Target, a DUF3077 domain-containing protein from Pseudomonas: MTTDHDLKTVGKTLFGRYDAENIPLFSVSAGVSIEEALEHASCLMGCVRELTLVDSMGDEADVRVWSAHYLGEMAKAIIDDVTIGLKHSRTRP

Starting binder, a nanobody numbered sequentially along its chain: DVQLVESGGGLVQAGGSLRLSCAASGFTYYDLFSYWGRQAPGKGREWVSGIIPAVGFTAYASSVKGRFTISRDNAKNTLYLQMNNLKPEDTALYYCVKNVSERSPSTGRLQHSKYWGQGTQVTVSS

The two are predicted to dock like this:
Amino acid sequence: MTTDHDLKTVGKTLFGRYDAENIPLFSVSAGVSIEEALEHASCLMGCVRELTLVDSMGDEADVRVWSAHYLGEMAKAIIDDVTIGLKHSRTRP
Amino acid sequence: DVQLVESGGGLVQAGGSLRLSCAASGFTYYDLFSYWGRQAPGKGREWVSGIIPAVGFTAYASSVKGRFTISRDNAKNTLYLQMNNLKPEDTALYYCVKNVSERSPSTGRLQHSKYWGQGTQVTVSS
Repeated sequence: MTTDHDLKTVGKTLFGRYDAENIPLFSVSAGVSIEEALEHASCLMGCVRELTLVDSMGDEADVRVWSAHYLGEMAKAIIDDVTIGLKHSRTRP
Repeated sequence: DVQLVESGGGLVQAGGSLRLSCAASGFTYYDLFSYWGRQAPGKGREWVSGIIPAVGFTAYASSVKGRFTISRDNAKNTLYLQMNNLKPEDTALYYCVKNVSERSPSTGRLQHSKYWGQGTQVTVSS
């Protein structure tokens, strides 16, 4: 039985689809412990929280929203990749 | 302690160029999101430009788009702002802000930290 400390990212989550062909530019790296991967996602969401504060920098809300979008996409990709690995480990005999 | 040090400001005539630098003195594991802001006398703070190194995203305030370029030297962990075609309204104290992921010395876990410097003055004469 695999413990939570032994579980790793599986590297199957792709993201960064910015052009008309919808081809992803980035992937989550395989082999990162889920604890460390989730710590990375937490840090990214910390940035998102800071960027989404109203009036923190006045008049450039669009730029802050776009920055938060990219950081949030990265955090979501990490969480999704961890979730794939966790579901896979729970379905093994 | 981590210290951000801005440099490269000064007095320049309108139409001129300056290159600002922002160097971190501490060790950081990951640069998540970093940006330049500025504050002119009698005005509020204004967001100027930002960068997310992991995905190559850069963004600019409309007032500087096309004239300023943000970049980062990964080897030196230094943030730059190339400012071309400077105008008197660009006169301000320019400061950098870094959002990083770093290991806590007390827990060993990665945590989000935000650092800022004291700024470097840019003065553009007409």

The site lay mainly on two helical stretches of the target. One ran from acidic Glu36 and Glu39 through His40, Cys43 and Cys47 to Glu50 and Leu51, and chiefly faced the binder's CDR3. The other, including Trp66, Ser67, Tyr70, Leu71 and Met74, chiefly faced CDR2. Target loops added Phe26, Met57 and Glu60.

All structures and outcomes here are a structural model's predictions, plausible but never measured. Each candidate was built on the incumbent, the best design so far, initially the starting nanobody.

## Candidate 1

Owing to p.Ile52Trp/p.Ser101Met/p.Lys114Ala, the predicted complex weakened greatly. Binder Ile52 had rested on target Ser67 and Leu71, Ser101 on target Cys43, and Lys114 had paired with target Glu50. The candidate could not be placed reliably, so its contacts were unknown. Tryptophan may have crowded the helix, while alanine could not keep the salt bridge.

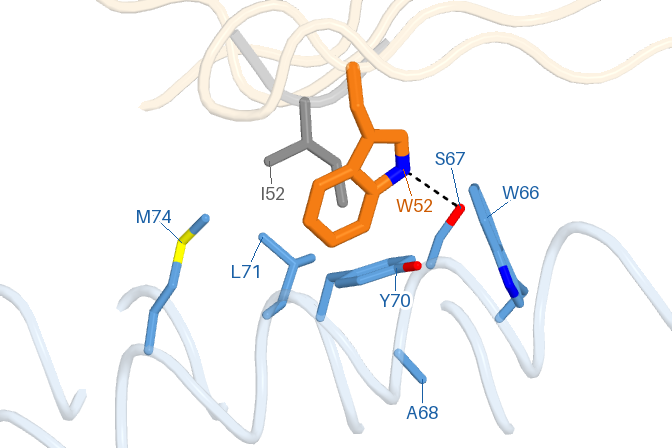
The p.Ile52Trp edit near target Ser67 and Leu71, with the old side chain gray, the new one orange and target residues blue. These views use one predicted model apiece and draw its polar contacts as dashes; a bond that most other predictions lack is treated as absent in the text.

## Candidate 2

Next came p.Ile52Val/p.Ser101His/p.His112Gln, predicted to bind far more loosely than the incumbent. Binder His112 had lain across target Cys43, Gly46, Cys47 and Glu50. No dependable pose emerged, but polar glutamine perhaps suited that largely nonpolar patch poorly, and valine shortened the binder's reach toward target Leu71.

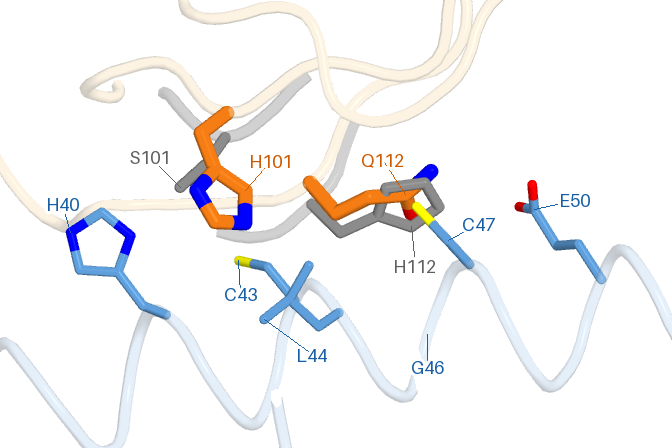
The p.His112Gln/p.Ser101His edits beside target His40, Cys43, Cys47 and Glu50.

## Candidate 3

For p.Phe33Ser/p.Ser101Arg/p.Arg103Tyr versus the incumbent, the prediction was much weaker binding. The edits removed a binder ring covering target Leu51, Ser67 and Leu71, put a charge beside target Cys43, and gave up the salt bridge to target Glu36. Any could have mattered, and the new arrangement was uncertain.

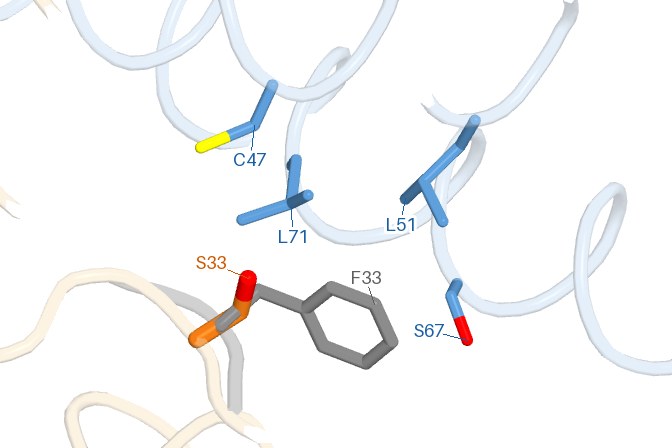
The p.Phe33Ser edit, overlaid on the earlier pose, near target Leu51, Ser67 and Leu71.

## Candidate 4

In this model, p.Tyr30Gln/p.Tyr35Gly/p.Ser101Asp appeared to leave the nanobody far worse at binding, with no settled pose. Binder Tyr30 had made no steady contact, but Tyr35 had leaned on target Met57. Glycine removed that ring, and aspartate may have been unwelcome near target Cys43 and acidic Glu39.

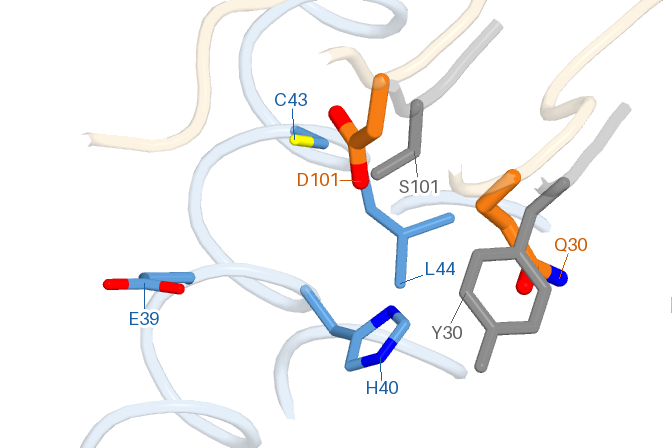
The p.Tyr30Gln/p.Ser101Asp edits, overlaid on the earlier pose, near target Glu39, His40 and Cys43.

## Candidate 5

With p.Phe57Asp/p.Ser101Lys, the modelled complex weakened sharply and could not be positioned with confidence. Binder Phe57 had nestled against target Trp66, Ser67 and Tyr70. Both edits brought charges to uncharged surfaces, where shedding water would probably have been costly.

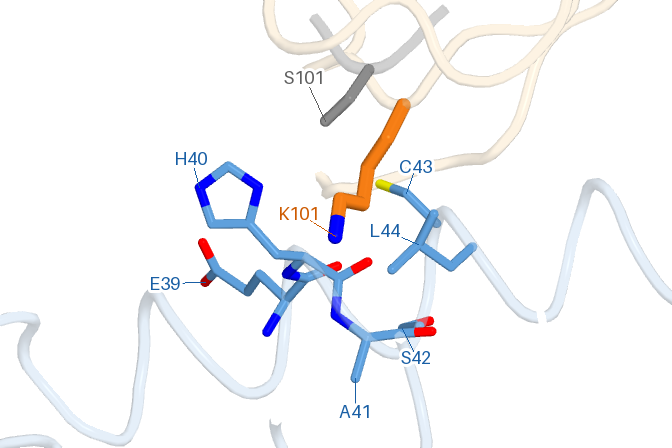
The p.Ser101Lys edit, overlaid on the earlier pose, near target His40, Cys43 and Leu44.

## Candidate 6

The edits under evaluation were p.Phe33Tyr/p.Ser101Lys/p.Arg109Tyr, giving a much looser predicted binder. Binder Arg109 had formed salt bridges with target Glu35 and Glu39, which tyrosine could not. The hydroxyl added at binder position 33 may have sat poorly among the target's leucines, but lysine at 101 was again a suspect, and no trustworthy pose separated them.

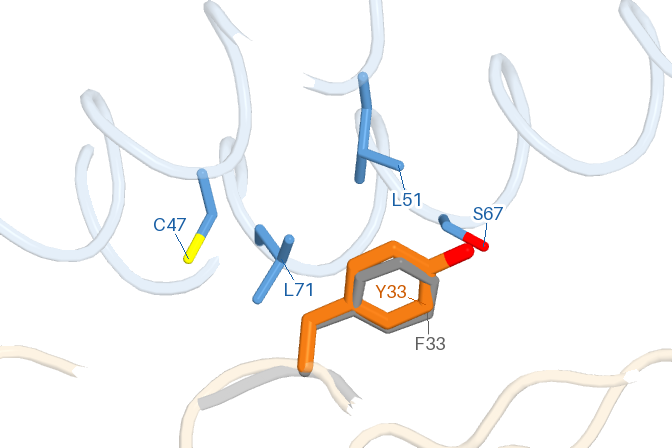
The p.Phe33Tyr edit, overlaid on the earlier pose, near target Leu51, Ser67 and Leu71.

## Candidate 7

Against the incumbent, p.Leu32Val/p.Ala59Pro was weaker in prediction. Binder Leu32 had touched target Cys43 and Cys47, while Ala59 only grazed target Val63. The new contacts were unresolved; valine may have fallen short of the cysteines, or proline may have strained the CDR2 backbone.

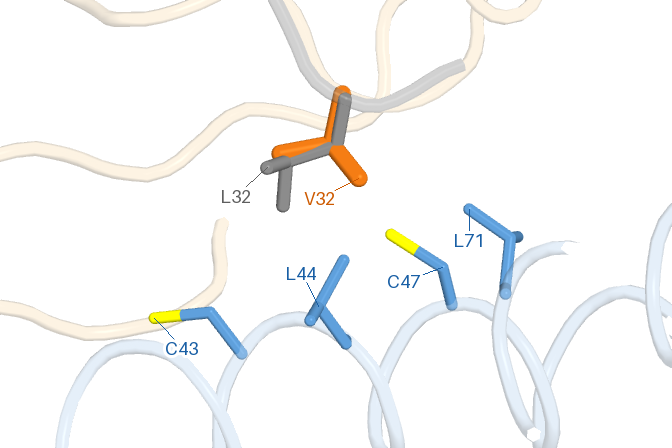
The p.Leu32Val edit near target Cys43, Leu44 and Cys47.

## Candidate 8

In the model, p.Ala54Ser/p.Arg109Gly/p.Lys114Thr left the nanobody much worse at binding, without a credible pose. Binder Ala54 had merely brushed target Phe26 and Met74. The other edits withdrew positive charges from target Glu35, Glu39 and Glu50 together, and glycine may also have loosened CDR3.

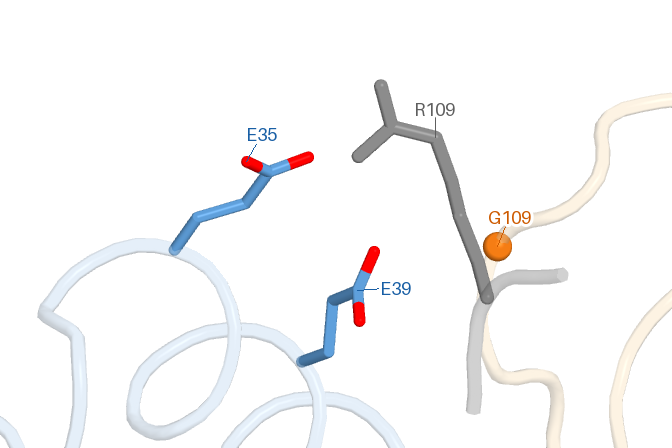
The p.Arg109Gly edit near target Glu35 and Glu39.

## Candidate 9

Owing to p.Ile52Thr/p.Leu110Thr, the computed complex became far weaker, and its geometry was unclear. Binder Leu110 had lain against target Glu39 and His40, its backbone hydrogen-bonding to Glu39. Threonine could in principle keep that bond, so lost nonpolar surface here, or opposite target Leu71, seemed a likelier cause.

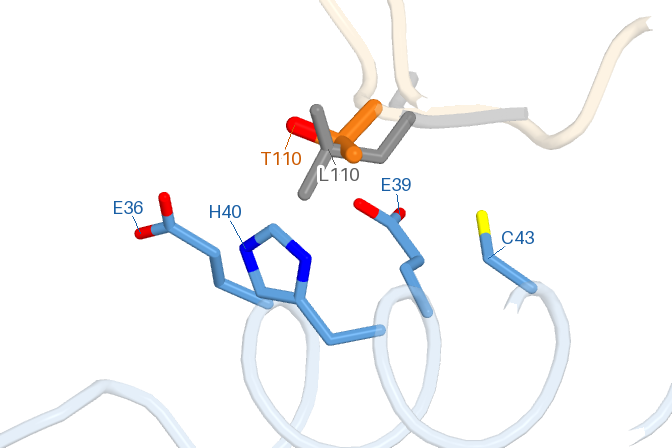
The p.Leu110Thr edit near target Glu36, Glu39 and His40.

## Candidate 10

This candidate carried p.Phe57Tyr/p.Ser101Tyr and was expected to bind far more loosely. The first edit kept the ring that had faced target Trp66 and Tyr70, adding only a hydroxyl. The second put a broad ring beside target Cys43 and seemed the more disruptive, though no reliable pose confirmed this.

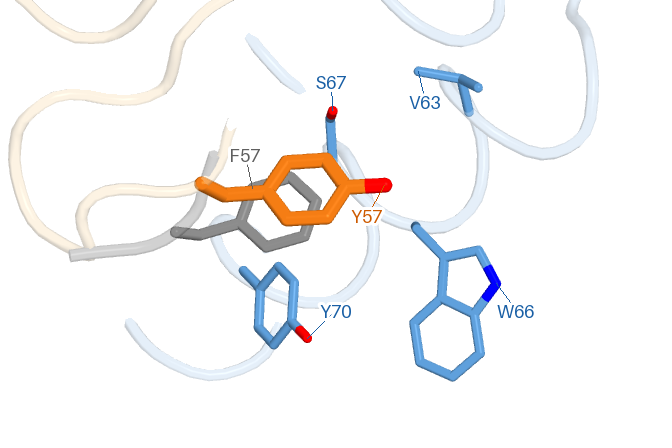
The p.Phe57Tyr edit beside target Trp66, Ser67 and Tyr70.

## Candidate 11

For p.Tyr30Glu/p.Val55Ile versus the incumbent, the prediction was much stronger binding. Binder Ile55 kept valine's contacts with target Phe26 and Met74 and also reached Tyr70, its extra carbon plausibly filling out this hydrophobic patch. Binder Glu30 just skimmed target His40, where tyrosine had held no steady contact. Neither edit was tested alone, and such modest changes did not fully explain the gain. Both were carried forward in the new incumbent.

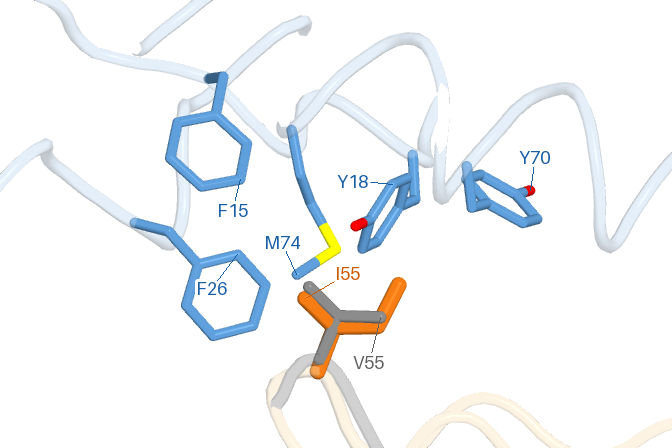
The p.Val55Ile edit among target Phe26, Tyr70 and Met74.

## Candidate 12

In this model, p.Ile55Val/p.Phe57Ser/p.Arg109Lys appeared to make binding far worse. Binder Val55 touched the same residues as isoleucine had, even target Tyr70. Binder Ser57 hydrogen-bonded to target Trp66 and still met Tyr70, but lost Ser67; Lys109 touched target Glu39 without arginine's salt bridge. Binder Ala59 shifted from target Val63 to Trp66, and binder Trp47 left target Glu60. The new hydrogen bond may have been poor compensation for a missing ring.

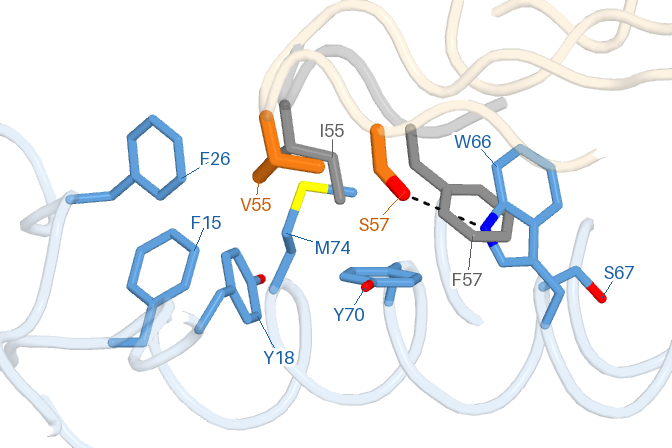
The p.Ile55Val/p.Phe57Ser edits near target Phe26, Trp66, Tyr70 and Met74.

## Candidate 13

Following p.Leu32Phe/p.Phe57His, the predicted complex weakened greatly and had no convincing pose. Phenylalanine may have been too bulky where binder Leu32 had met target Cys43 and Cys47. Histidine offered target Trp66 and Tyr70 a smaller, more polar ring than before.

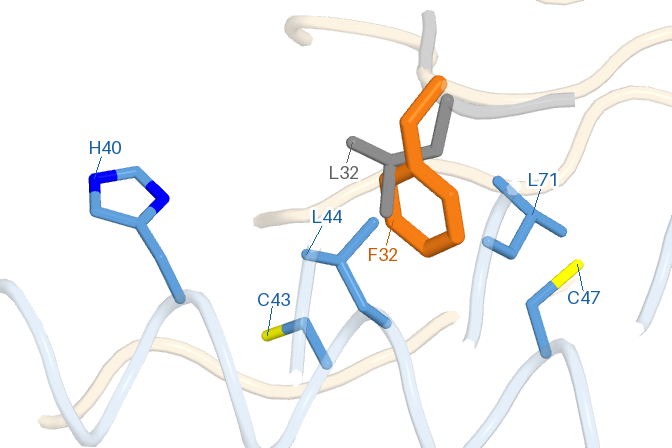
The p.Leu32Phe edit near target Cys43, Leu44 and Cys47.

## Candidate 14

Under evaluation here was p.Ala54Gly/p.Arg109Gln, predicted to bind about as tightly as the incumbent. Binder Gly54 still brushed target Phe26, though no longer Met74. Binder Gln109 stayed against target Glu39 without the salt bridge, suggesting that this charge was dispensable, unless the edits offset each other. Neither was kept.

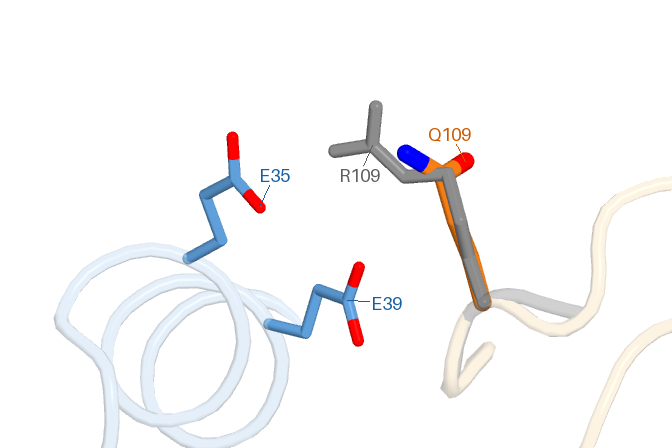
The p.Arg109Gln edit near target Glu35 and Glu39.

## Candidate 15

Set against the incumbent, p.Phe57Tyr/p.Ser101Ile/p.His112Leu was stronger in prediction. Binder Tyr57 preserved the packing on target Trp66, Ser67 and Tyr70 and added a hydrogen bond to the backbone of target Asp62. Binder Ile101 covered target His40 as well as Cys43, while Leu112 took over histidine's contacts with target Cys43, Gly46 and Cys47. Binder Leu32 gained target Leu44 and Ala59 gained target Asp62, although binder Leu110 left target His40.

Aliphatic side chains plausibly suited the nonpolar surface around the cysteines, but no single edit could be credited. Tyr57's presence here suggested that candidate 10 had suffered from Tyr101, though the backgrounds differed. All three edits entered the new incumbent.

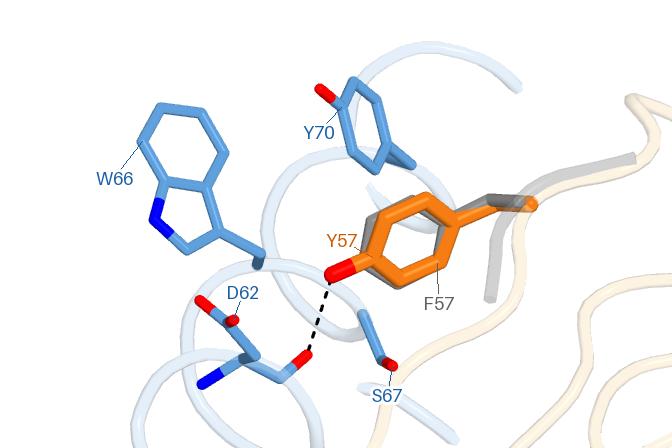
The p.Phe57Tyr edit beside target Asp62, Trp66, Ser67 and Tyr70.

## Candidate 16

In the model, p.Ala59Trp/p.Leu110Arg left the nanobody worse at binding. Binder Trp59 kept target Val63 and hydrogen-bonded to Ser67, but lost Asp62. Binder Arg110 retained its hold on target Glu39 and hydrogen-bonded to His40, but left Glu36. Meanwhile, binder Tyr57 lost target Trp66 and its bond to Asp62, and binder Trp47 lost target Val63. The bulky tryptophan may have displaced its neighbours, outweighing the new bonds.

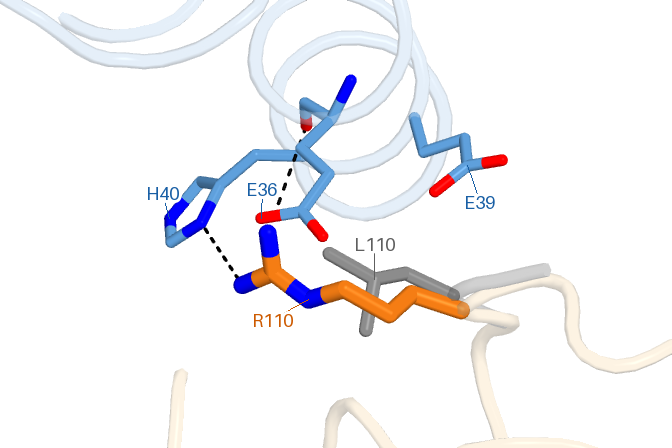
The p.Leu110Arg edit near target Glu36, Glu39 and His40.

## Candidate 17

Owing to p.Asn99Phe/p.Leu112His, the modelled complex weakened greatly. Binder Phe99 kept asparagine's contact with target Cys47 and added Glu50, while His112 touched target Cys43 and Gly46 but lost Cys47. Binder Arg109 regained a salt bridge to target Glu35, yet binder Tyr57, Ala59 and Lys65 all lost their links to target Asp62. Histidine had served in earlier incumbents, so the new ring may have crowded it and shifted the binder.

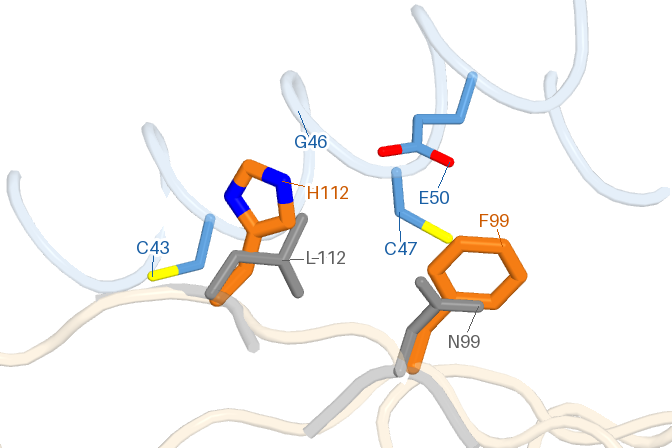
The p.Leu112His/p.Asn99Phe edits near target Cys43, Gly46, Cys47 and Glu50.

## The resulting design

Candidate 15 was the overall best, with a confidently modelled interface and far stronger predicted binding than the start. It carried p.Tyr30Glu/p.Val55Ile/p.Phe57Tyr/p.Ser101Ile/p.His112Leu.

Final sequence: DVQLVESGGGLVQAGGSLRLSCAASGFTYEDLFSYWGRQAPGKGREWVSGIIPAIGYTAYASSVKGRFTISRDNAKNTLYLQMNNLKPEDTALYYCVKNVIERSPSTGRLQLSKYWGQGTQVTVSS

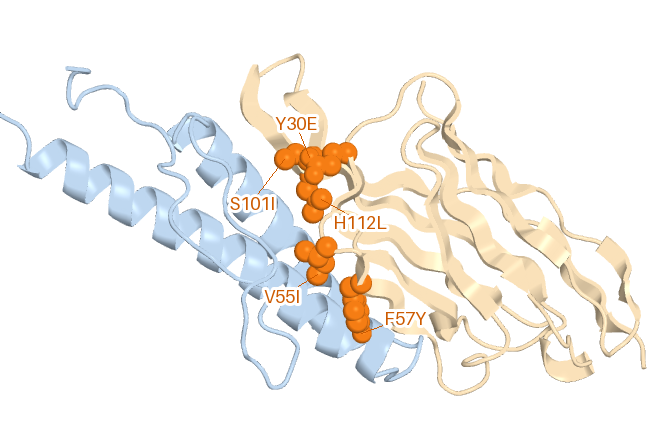
The whole final complex, with the target pale blue, the binder pale orange and side chains differing from the start as orange spheres.

The predictions favored close nonpolar packing on both target helices, although grouped edits left each preference an inference. Binder Leu32, Ile101 and Leu112 supplied medium-sized aliphatic cover around target Cys43 and Cys47. Binder Phe33 and Ile52 covered target Leu71, and Ile55 met the target's Phe26 and Met74 patch. Binder position 57 suited a six-membered aromatic ring against target Trp66 and Tyr70, with tyrosine also reaching Asp62. Framework Trp47 spanned target Leu51, Met57 and Val63.

Around this core, binder Arg103, Lys114 and Lys65 paired with target Glu36, Glu50 and Asp62, respectively, and binder Leu110 held target Glu39 through packing and a backbone hydrogen bond. Binder position 109 appeared to tolerate neutral glutamine.

The predictions disfavored designs with charges or rings at binder position 101, large rings at 32, 52, 59 or 99, or small polar residues at 33, 52, 57 or 110. They favored preserving the fit of neighbouring side chains over adding a hydrogen bond at its expense.